The target was a lipid/polyisoprenoid-binding YceI-like domain-containing protein from Pseudomonadota.

Target sequence: MSTLFPRPFLTLVGLTFVLSTAQAAPAFSAVEQGNYAVDPNHTQMVFSVLHLGFTNYTGFFSNASGTLALDPAQPAESRLSVSIPVGSILTPSTKLTEELKTSEWFDVAHYPKAEFVSSKITQTGTDTADIEGQFTLHGITQPLTLHARFIGAGQNPMNKTYTVGFQATGELKRSAYGIKTYVPMVADKVELSIAGAFEKAK

Starting nanobody, numbered sequentially along the chain: DVQLVESGGGVVQPGGSLRLSCVASGYTVSTLIMGWYRQAPGKEREKVAHIFFNGQTDYADSAKGRFTISRDESKNTVYLQMNSLRPEDTAAYYCRATLDSEFEHYWGQGTLVTVSS

Predicted structure:
Amino acid sequence: MSTLFPRPFLTLVGLTFVLSTAQAAPAFSAVEQGNYAVDPNHTQMVFSVLHLGFTNYTGFFSNASGTLALDPAQPAESRLSVSIPVGSILTPSTKLTEELKTSEWFDVAHYPKAEFVSSKITQTGTDTADIEGQFTLHGITQPLTLHARFIGAGQNPMNKTYTVGFQATGELKRSAYGIKTYVPMVADKVELSIAGAFEKAK
Amino acid sequence: DVQLVESGGGVVQPGGSLRLSCVASGYTVSTLIMGWYRQAPGKEREKVAHIFFNGQTDYADSAKGRFTISRDESKNTVYLQMNSLRPEDTAAYYCRATLDSEFEHYWGQGTLVTVSS
């Protein structure tokens, strides 16, 4: 019985601590199939327009509502429908924000909502898909393709609701929606960057 | 401040022509977005035409092919040439100057155009 190592147990005790590792985001294939509702507080659409050829001007829309029928095993069977109150528009300028709501621009009094309804979803990679759909803005409907990427999913620790998140991009020409003011000095092309958060229905 | 004075309105028969003028002061018209708007009785004010810093123009669909916006920098004046006038063109016509850097609009007092049938 001679195992007396004179080493202090401080090396074992002093270096022993609980390491918490961050949980890796689940693969998209492990996301729960089901019906989801848009989380209006964590969903927004950012738009960007080249101004006078010098700089991009940025604003956003918020308070989106809608549904996602999500099938991670068969992504092409998924369906997306989103409605956005156009009056939710904000820009860095209070004056521009109010002008954009007028009949010269979005005409919010007559066209209070923008709507996107998916028609074809094509998986383009492990975590990516193209979402073709019909986008209605300013009373005019045009085809629009969104390029979506899965970000993450899991139980929201704040409200215990299973949540799935995506990032998407797209572009459109505002003249195709009858919003022609200052084209082309304020660019016709509008670039979109969308954060979409969806909460699973009970 | 930009001050704008419109002139050239009047009464004209259908198919006739008018040229509206807008004399600007305070800024050179080539440094502004200049435009013509109109308001018929009981209707909202609507765009007719714009002319940009670089001389590019745009028109409302109702004005295309009939109306021409132009400017004369030597007189600091913007024009609206209106041809083939129709009764539905009857309105008060307003000159607008836009200072793009501040999203500011300045309006003239307007000039009345009446197209009698």

Every structure and binding effect described here was computed, not measured.

The first mutant changed the nanobody's F to P at position 53, N to I at 54 and E to F at 102. Predicted binding was reduced. In the starting binder, F53 rested against target L52 and N54 against target M185, while E102 only grazed target K95. The mutant could not be placed reliably on the target, so its contacts offered no explanation. The start remained the parent sequence.

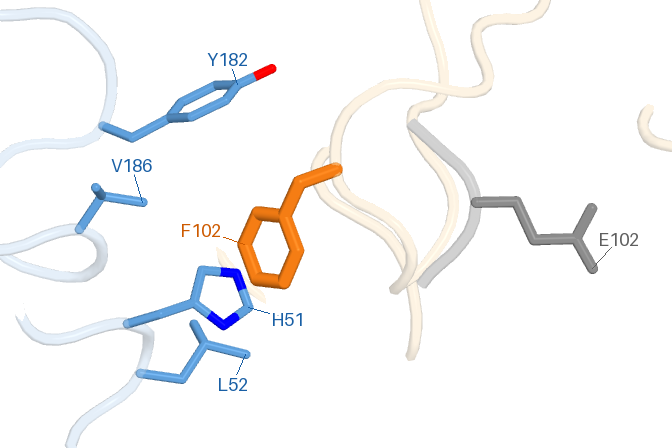
E to F at position 102, overlaid on the starting pose, with the old side chain gray, the new one orange and target H51, L52, Y182 and V186 blue. Each close-up shows one of several predicted models, with close polar atoms joined by dashes; some don't hold up in repeat predictions, and the text doesn't count them.

Next came H to Y at position 50, F to M at 52 and F to Y at 103, which were predicted to strengthen binding. In CDR2, Y50 kept the histidine's packing against target Y182 and added a hydrogen bond to its backbone, plausibly because tyrosine reaches farther. Binder M52 still covered target Y182 and M185. In CDR3, Y103 retained target K95 and L96 but gave up Y57 and S93. No edit was isolated, and all three entered the parent sequence.

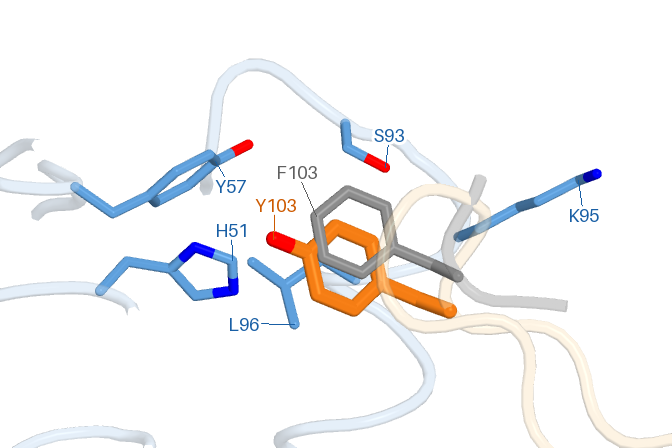
F to Y at position 103, with target H51, Y57, S93, K95 and L96.

Changing Y to H at position 50, M to F at 52 and Q to S at 56 was predicted to be harmful. Two hydrogen bonds to the target backbone disappeared, from binder Y50 to Y182 and from binder Q56 to V183. A salt bridge from binder D61 to target K180 formed but apparently did not compensate.

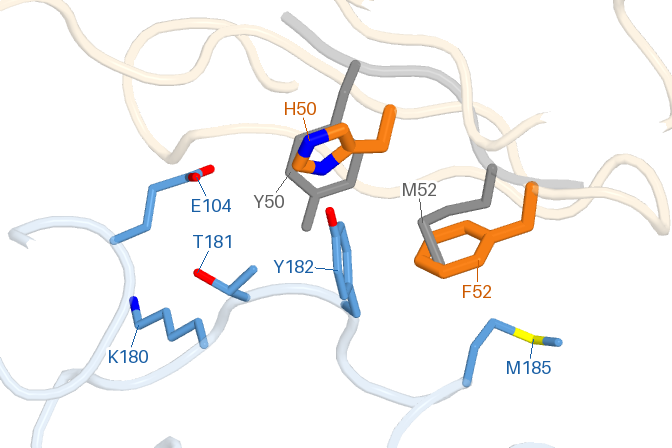
Y to H at position 50 and M to F at 52, near target K180, T181, Y182 and M185.

Another mutant combined Y to H at position 50 and Q to S at 56 with D to Y at 100. Predicted binding was essentially unchanged, and the parent sequence was kept. The same backbone bonds were lost, but binder Y100 preserved a hydrogen bond to target H51 and laid its ring against H51, L52, Y182 and V186. Covering this largely nonpolar patch may have offset the losses.

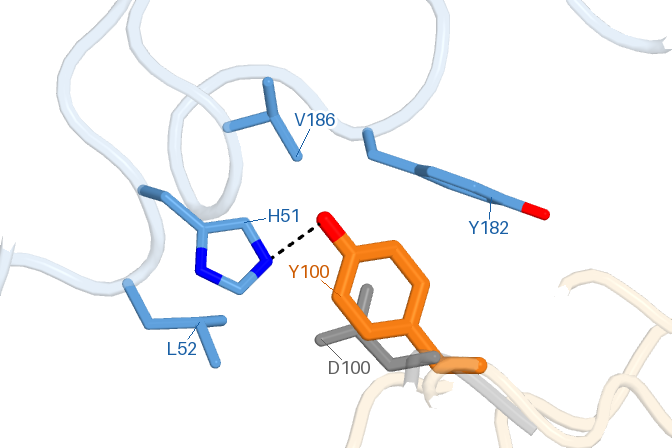
D to Y at position 100, with target H51, L52, Y182 and V186.

With Y to H at position 50, E to L at 102 and Y to T at 103, predicted binding was reduced. Binder L102 gained packing against target H51 and Y182, and T103 still met target K95 and L96. Binder H50, however, only brushed target Y182 and lacked the backbone bond, which may have outweighed the gain.

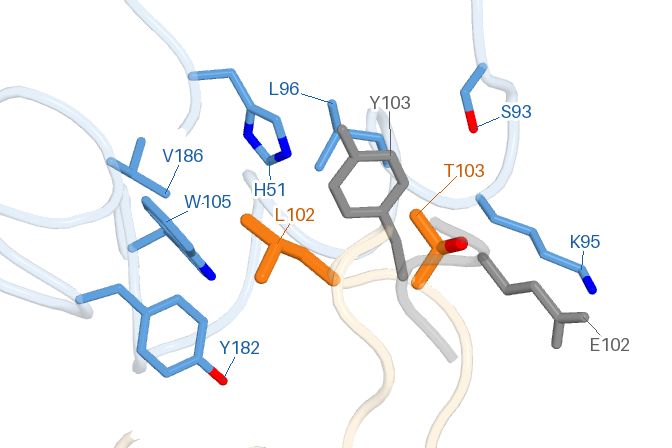
Y to T at position 103 and E to L at 102, near target H51, K95, L96 and Y182.

F to I at position 53, R to N at 96 and H to N at 105 were predicted to weaken binding greatly. Binder R96 had formed a salt bridge with target E104 and a hydrogen bond with Y182, while binder H105 had hydrogen-bonded to target E99 and F53 had touched target M185. No dependable pose emerged, but short, neutral asparagine probably could not replace arginine's reach and charge.

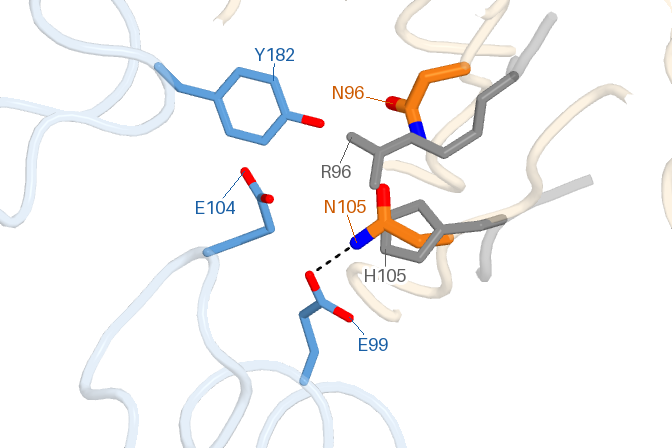
H to N at position 105 and R to N at 96, with target E99, E104 and Y182.

The following mutant carried M to F at position 52, N to W at 54 and H to W at 105. Predicted binding fell sharply, and the binding geometry was uncertain. Phenylalanine at 52 had fitted earlier designs, so suspicion fell on the bulky tryptophans. One replaced an asparagine at the edge of target M185, and the other the histidine bonded to target E99.

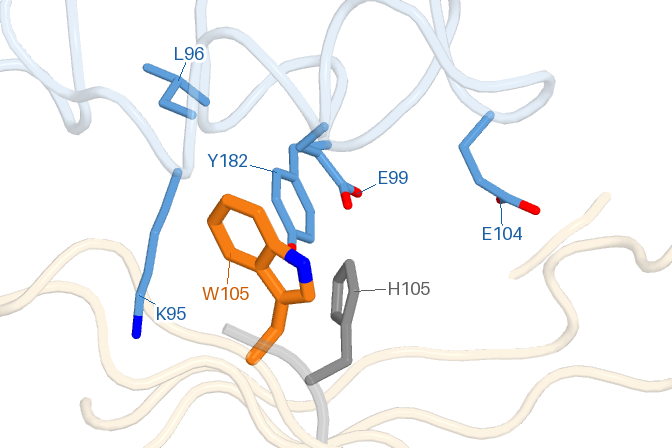
H to W at position 105, with target K95, L96, E99, E104 and Y182.

I to K at position 33, M to L at 52 and N to T at 54 were predicted to be very harmful. In the parent sequence, I33 and M52 both lay against target Y182, with M52 also covering target M185 and N54 hardly involved. Putting a charge into that nonpolar contact may have been costly, though there was no trustworthy pose to confirm it.

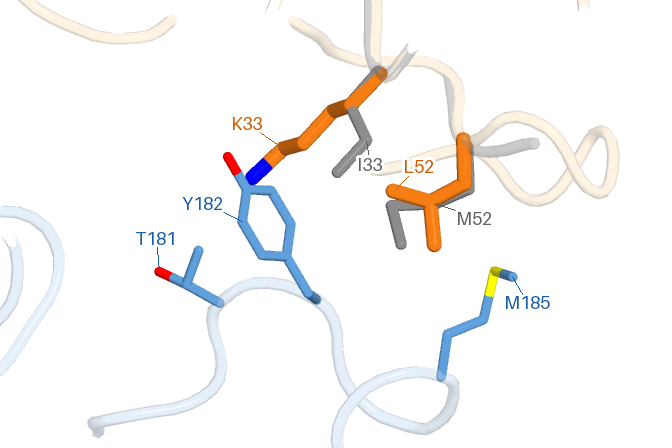
M to L at position 52 and I to K at 33, overlaid on the parent pose beside target T181, Y182 and M185.

Then came M to Y at position 52, Q to M at 56 and D to S at 100, together predicted to weaken binding. Binder Y52 kept the same packing partners, and M56 traded the backbone bond to target V183 for packing against P184 and M185. Binder S100 lost hold of target H51, and the unedited Y50 lost its bond to target Y182. The new packing seemingly did not repay those hydrogen bonds.

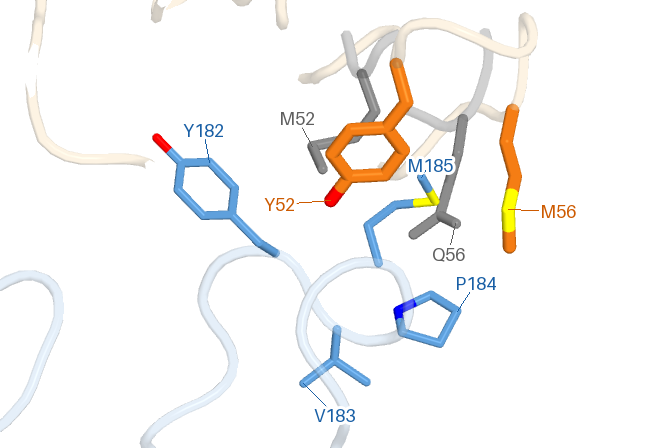
M to Y at position 52 and Q to M at 56, with target Y182, V183, P184 and M185.

A CDR3 mutant changed Y to L at position 103, E to I at 104 and H to T at 105. Predicted binding was greatly reduced. This stretch had gripped a target helix, with binder Y103 against K95 and L96, binder E104 paired with K95, and binder H105 bonded to E99. The mutant's placement was unresolved, but removing a ring and two polar partners probably undid that fit.

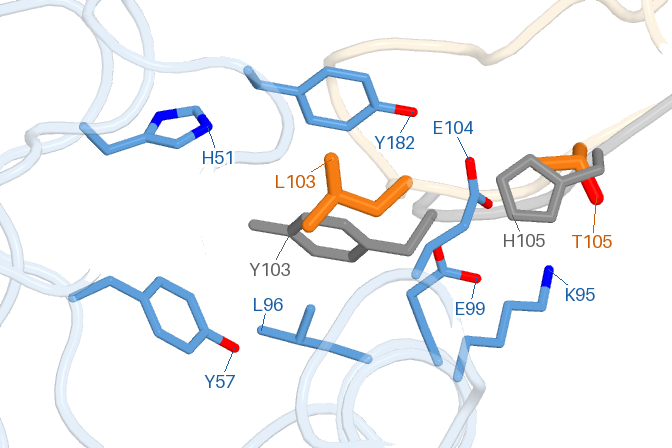
Y to L at position 103 and H to T at 105, overlaid on the parent pose near target K95, L96 and E99.

F to L at position 53, Q to M at 56 and E to F at 102 were predicted to be helpful. Where the glutamate had scarcely reached the target, binder F102 nestled among target H51, L52, Y182, M185 and V186, a patch well suited to an aromatic ring. Binder L53 stayed on target M185, M56 exchanged a backbone bond for contact with target P184, and D58 gained a salt bridge to target K180. F102 was a likely contributor, though never tested alone. This mutant became the parent sequence.

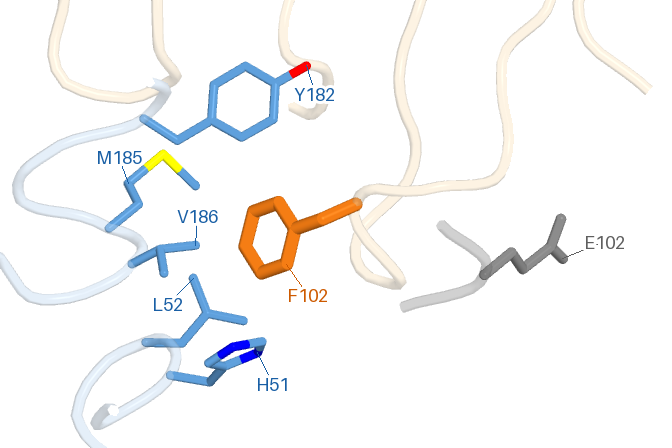
E to F at position 102, with the earlier binder overlaid on the mutant's pose beside target H51, L52, Y182, M185 and V186.

After I to L at position 33, L to E at 53 and D to A at 100, predicted binding was much reduced. Binder L33 kept target Y182 but lost M185, and E53 only skimmed that methionine, a poor partner for a carboxylate. Binder position 100 was marginal before and after, so poorer coverage of target M185 seemed the likelier cause.

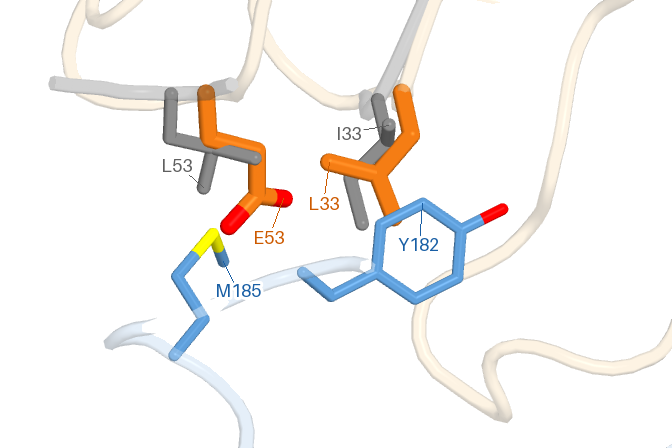
I to L at position 33 and L to E at 53, with target Y182 and M185.

Y to V at position 50, D to V at 100 and F to K at 102 were predicted to weaken binding severely. The new contacts could not be established. Still, valine has no hydroxyl to bond with the backbone of target Y182, and lysine would bring a charge to the nonpolar patch that binder F102 had filled.

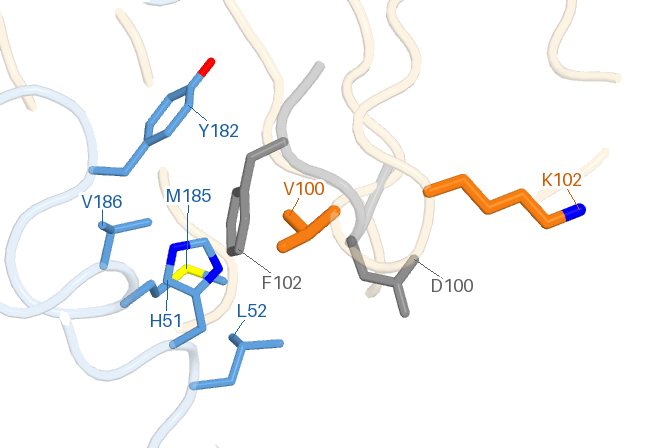
F to K at position 102 and D to V at 100, overlaid on the parent pose beside target H51, L52, Y182, M185 and V186.

The next mutant had L to A at position 53, D to Y at 58 and Y to K at 103. It was predicted to be very harmful and gave no credible pose. Alanine offered less surface to target M185, and tyrosine could not keep the salt bridge to target K180. Binder Y103 had lain along target S93, K95, L96 and E99, where a lysine might be repelled by K95.

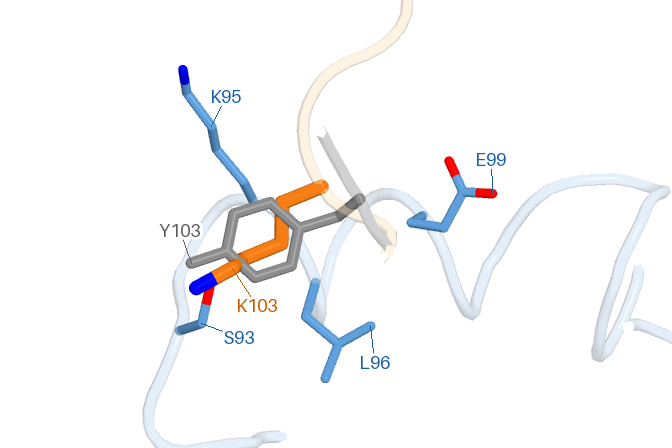
Y to K at position 103, with target S93, K95, L96 and E99.

With L to P at position 53, N to I at 54 and D to F at 100, predicted binding was improved, and the edits were kept. Binder N54 had made no lasting contact, whereas I54 settled against the nonpolar target P184 and M185, a plausible source of the gain. Binder P53 stayed on M185, and F100 found no steady partner. Notably, P53, I54 and F102 had together reduced predicted binding in the first mutant, so their value apparently depended on the surrounding sequence.

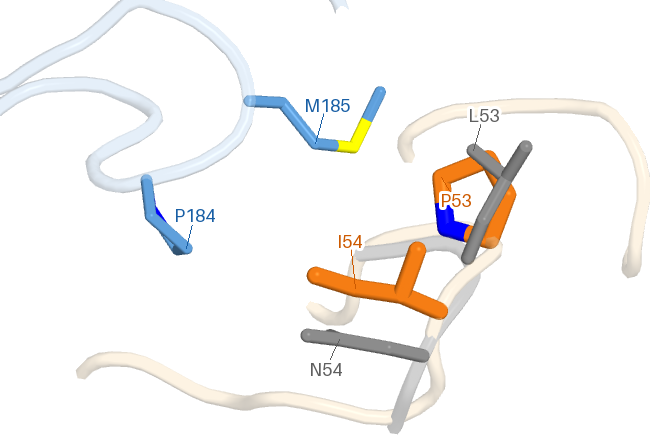
L to P at position 53 and N to I at 54, with target P184 and M185.

That mutant was the best overall, with predicted binding far better than the start's: DVQLVESGGGVVQPGGSLRLSCVASGYTVSTLIMGWYRQAPGKEREKVAYIMPIGMTDYADSAKGRFTISRDESKNTVYLQMNSLRPEDTAAYYCRATLFSFYEHYWGQGTLVTVSS

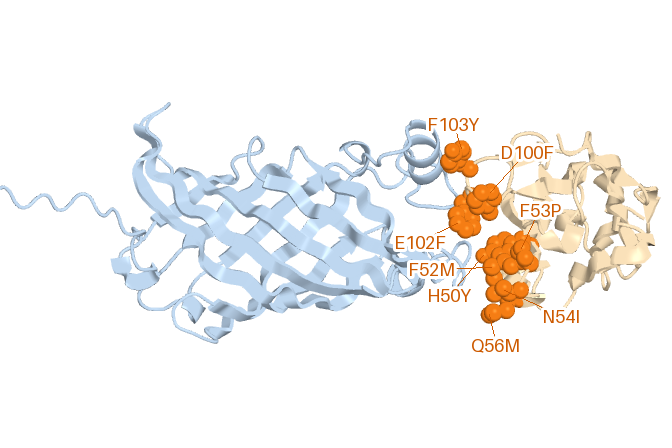
The whole final complex, with the target pale blue, the binder pale orange and side chains that differ from the start as orange spheres.

For this target, the predictions favored a nonpolar surface wrapped around the loop from Y182 to V186. On the binder, that meant I33 and M52 against target Y182, a tyrosine at 50 bonding to its backbone, and P53, I54 and M56 over target P184 and M185. An aromatic ring at binder position 102 filled the neighboring patch by target H51 and L52, while another at 103 lay along the helix bearing K95 and L96.

Around that core, the predictions favored matched polar partners: binder R96 with target E104, binder H105 with target E99, and binder D58 with target K180. They disfavored mutants that removed these partners or introduced charges at binder positions 33, 53, 102 or 103. Because edits always came in groups, each single-position preference is an inference.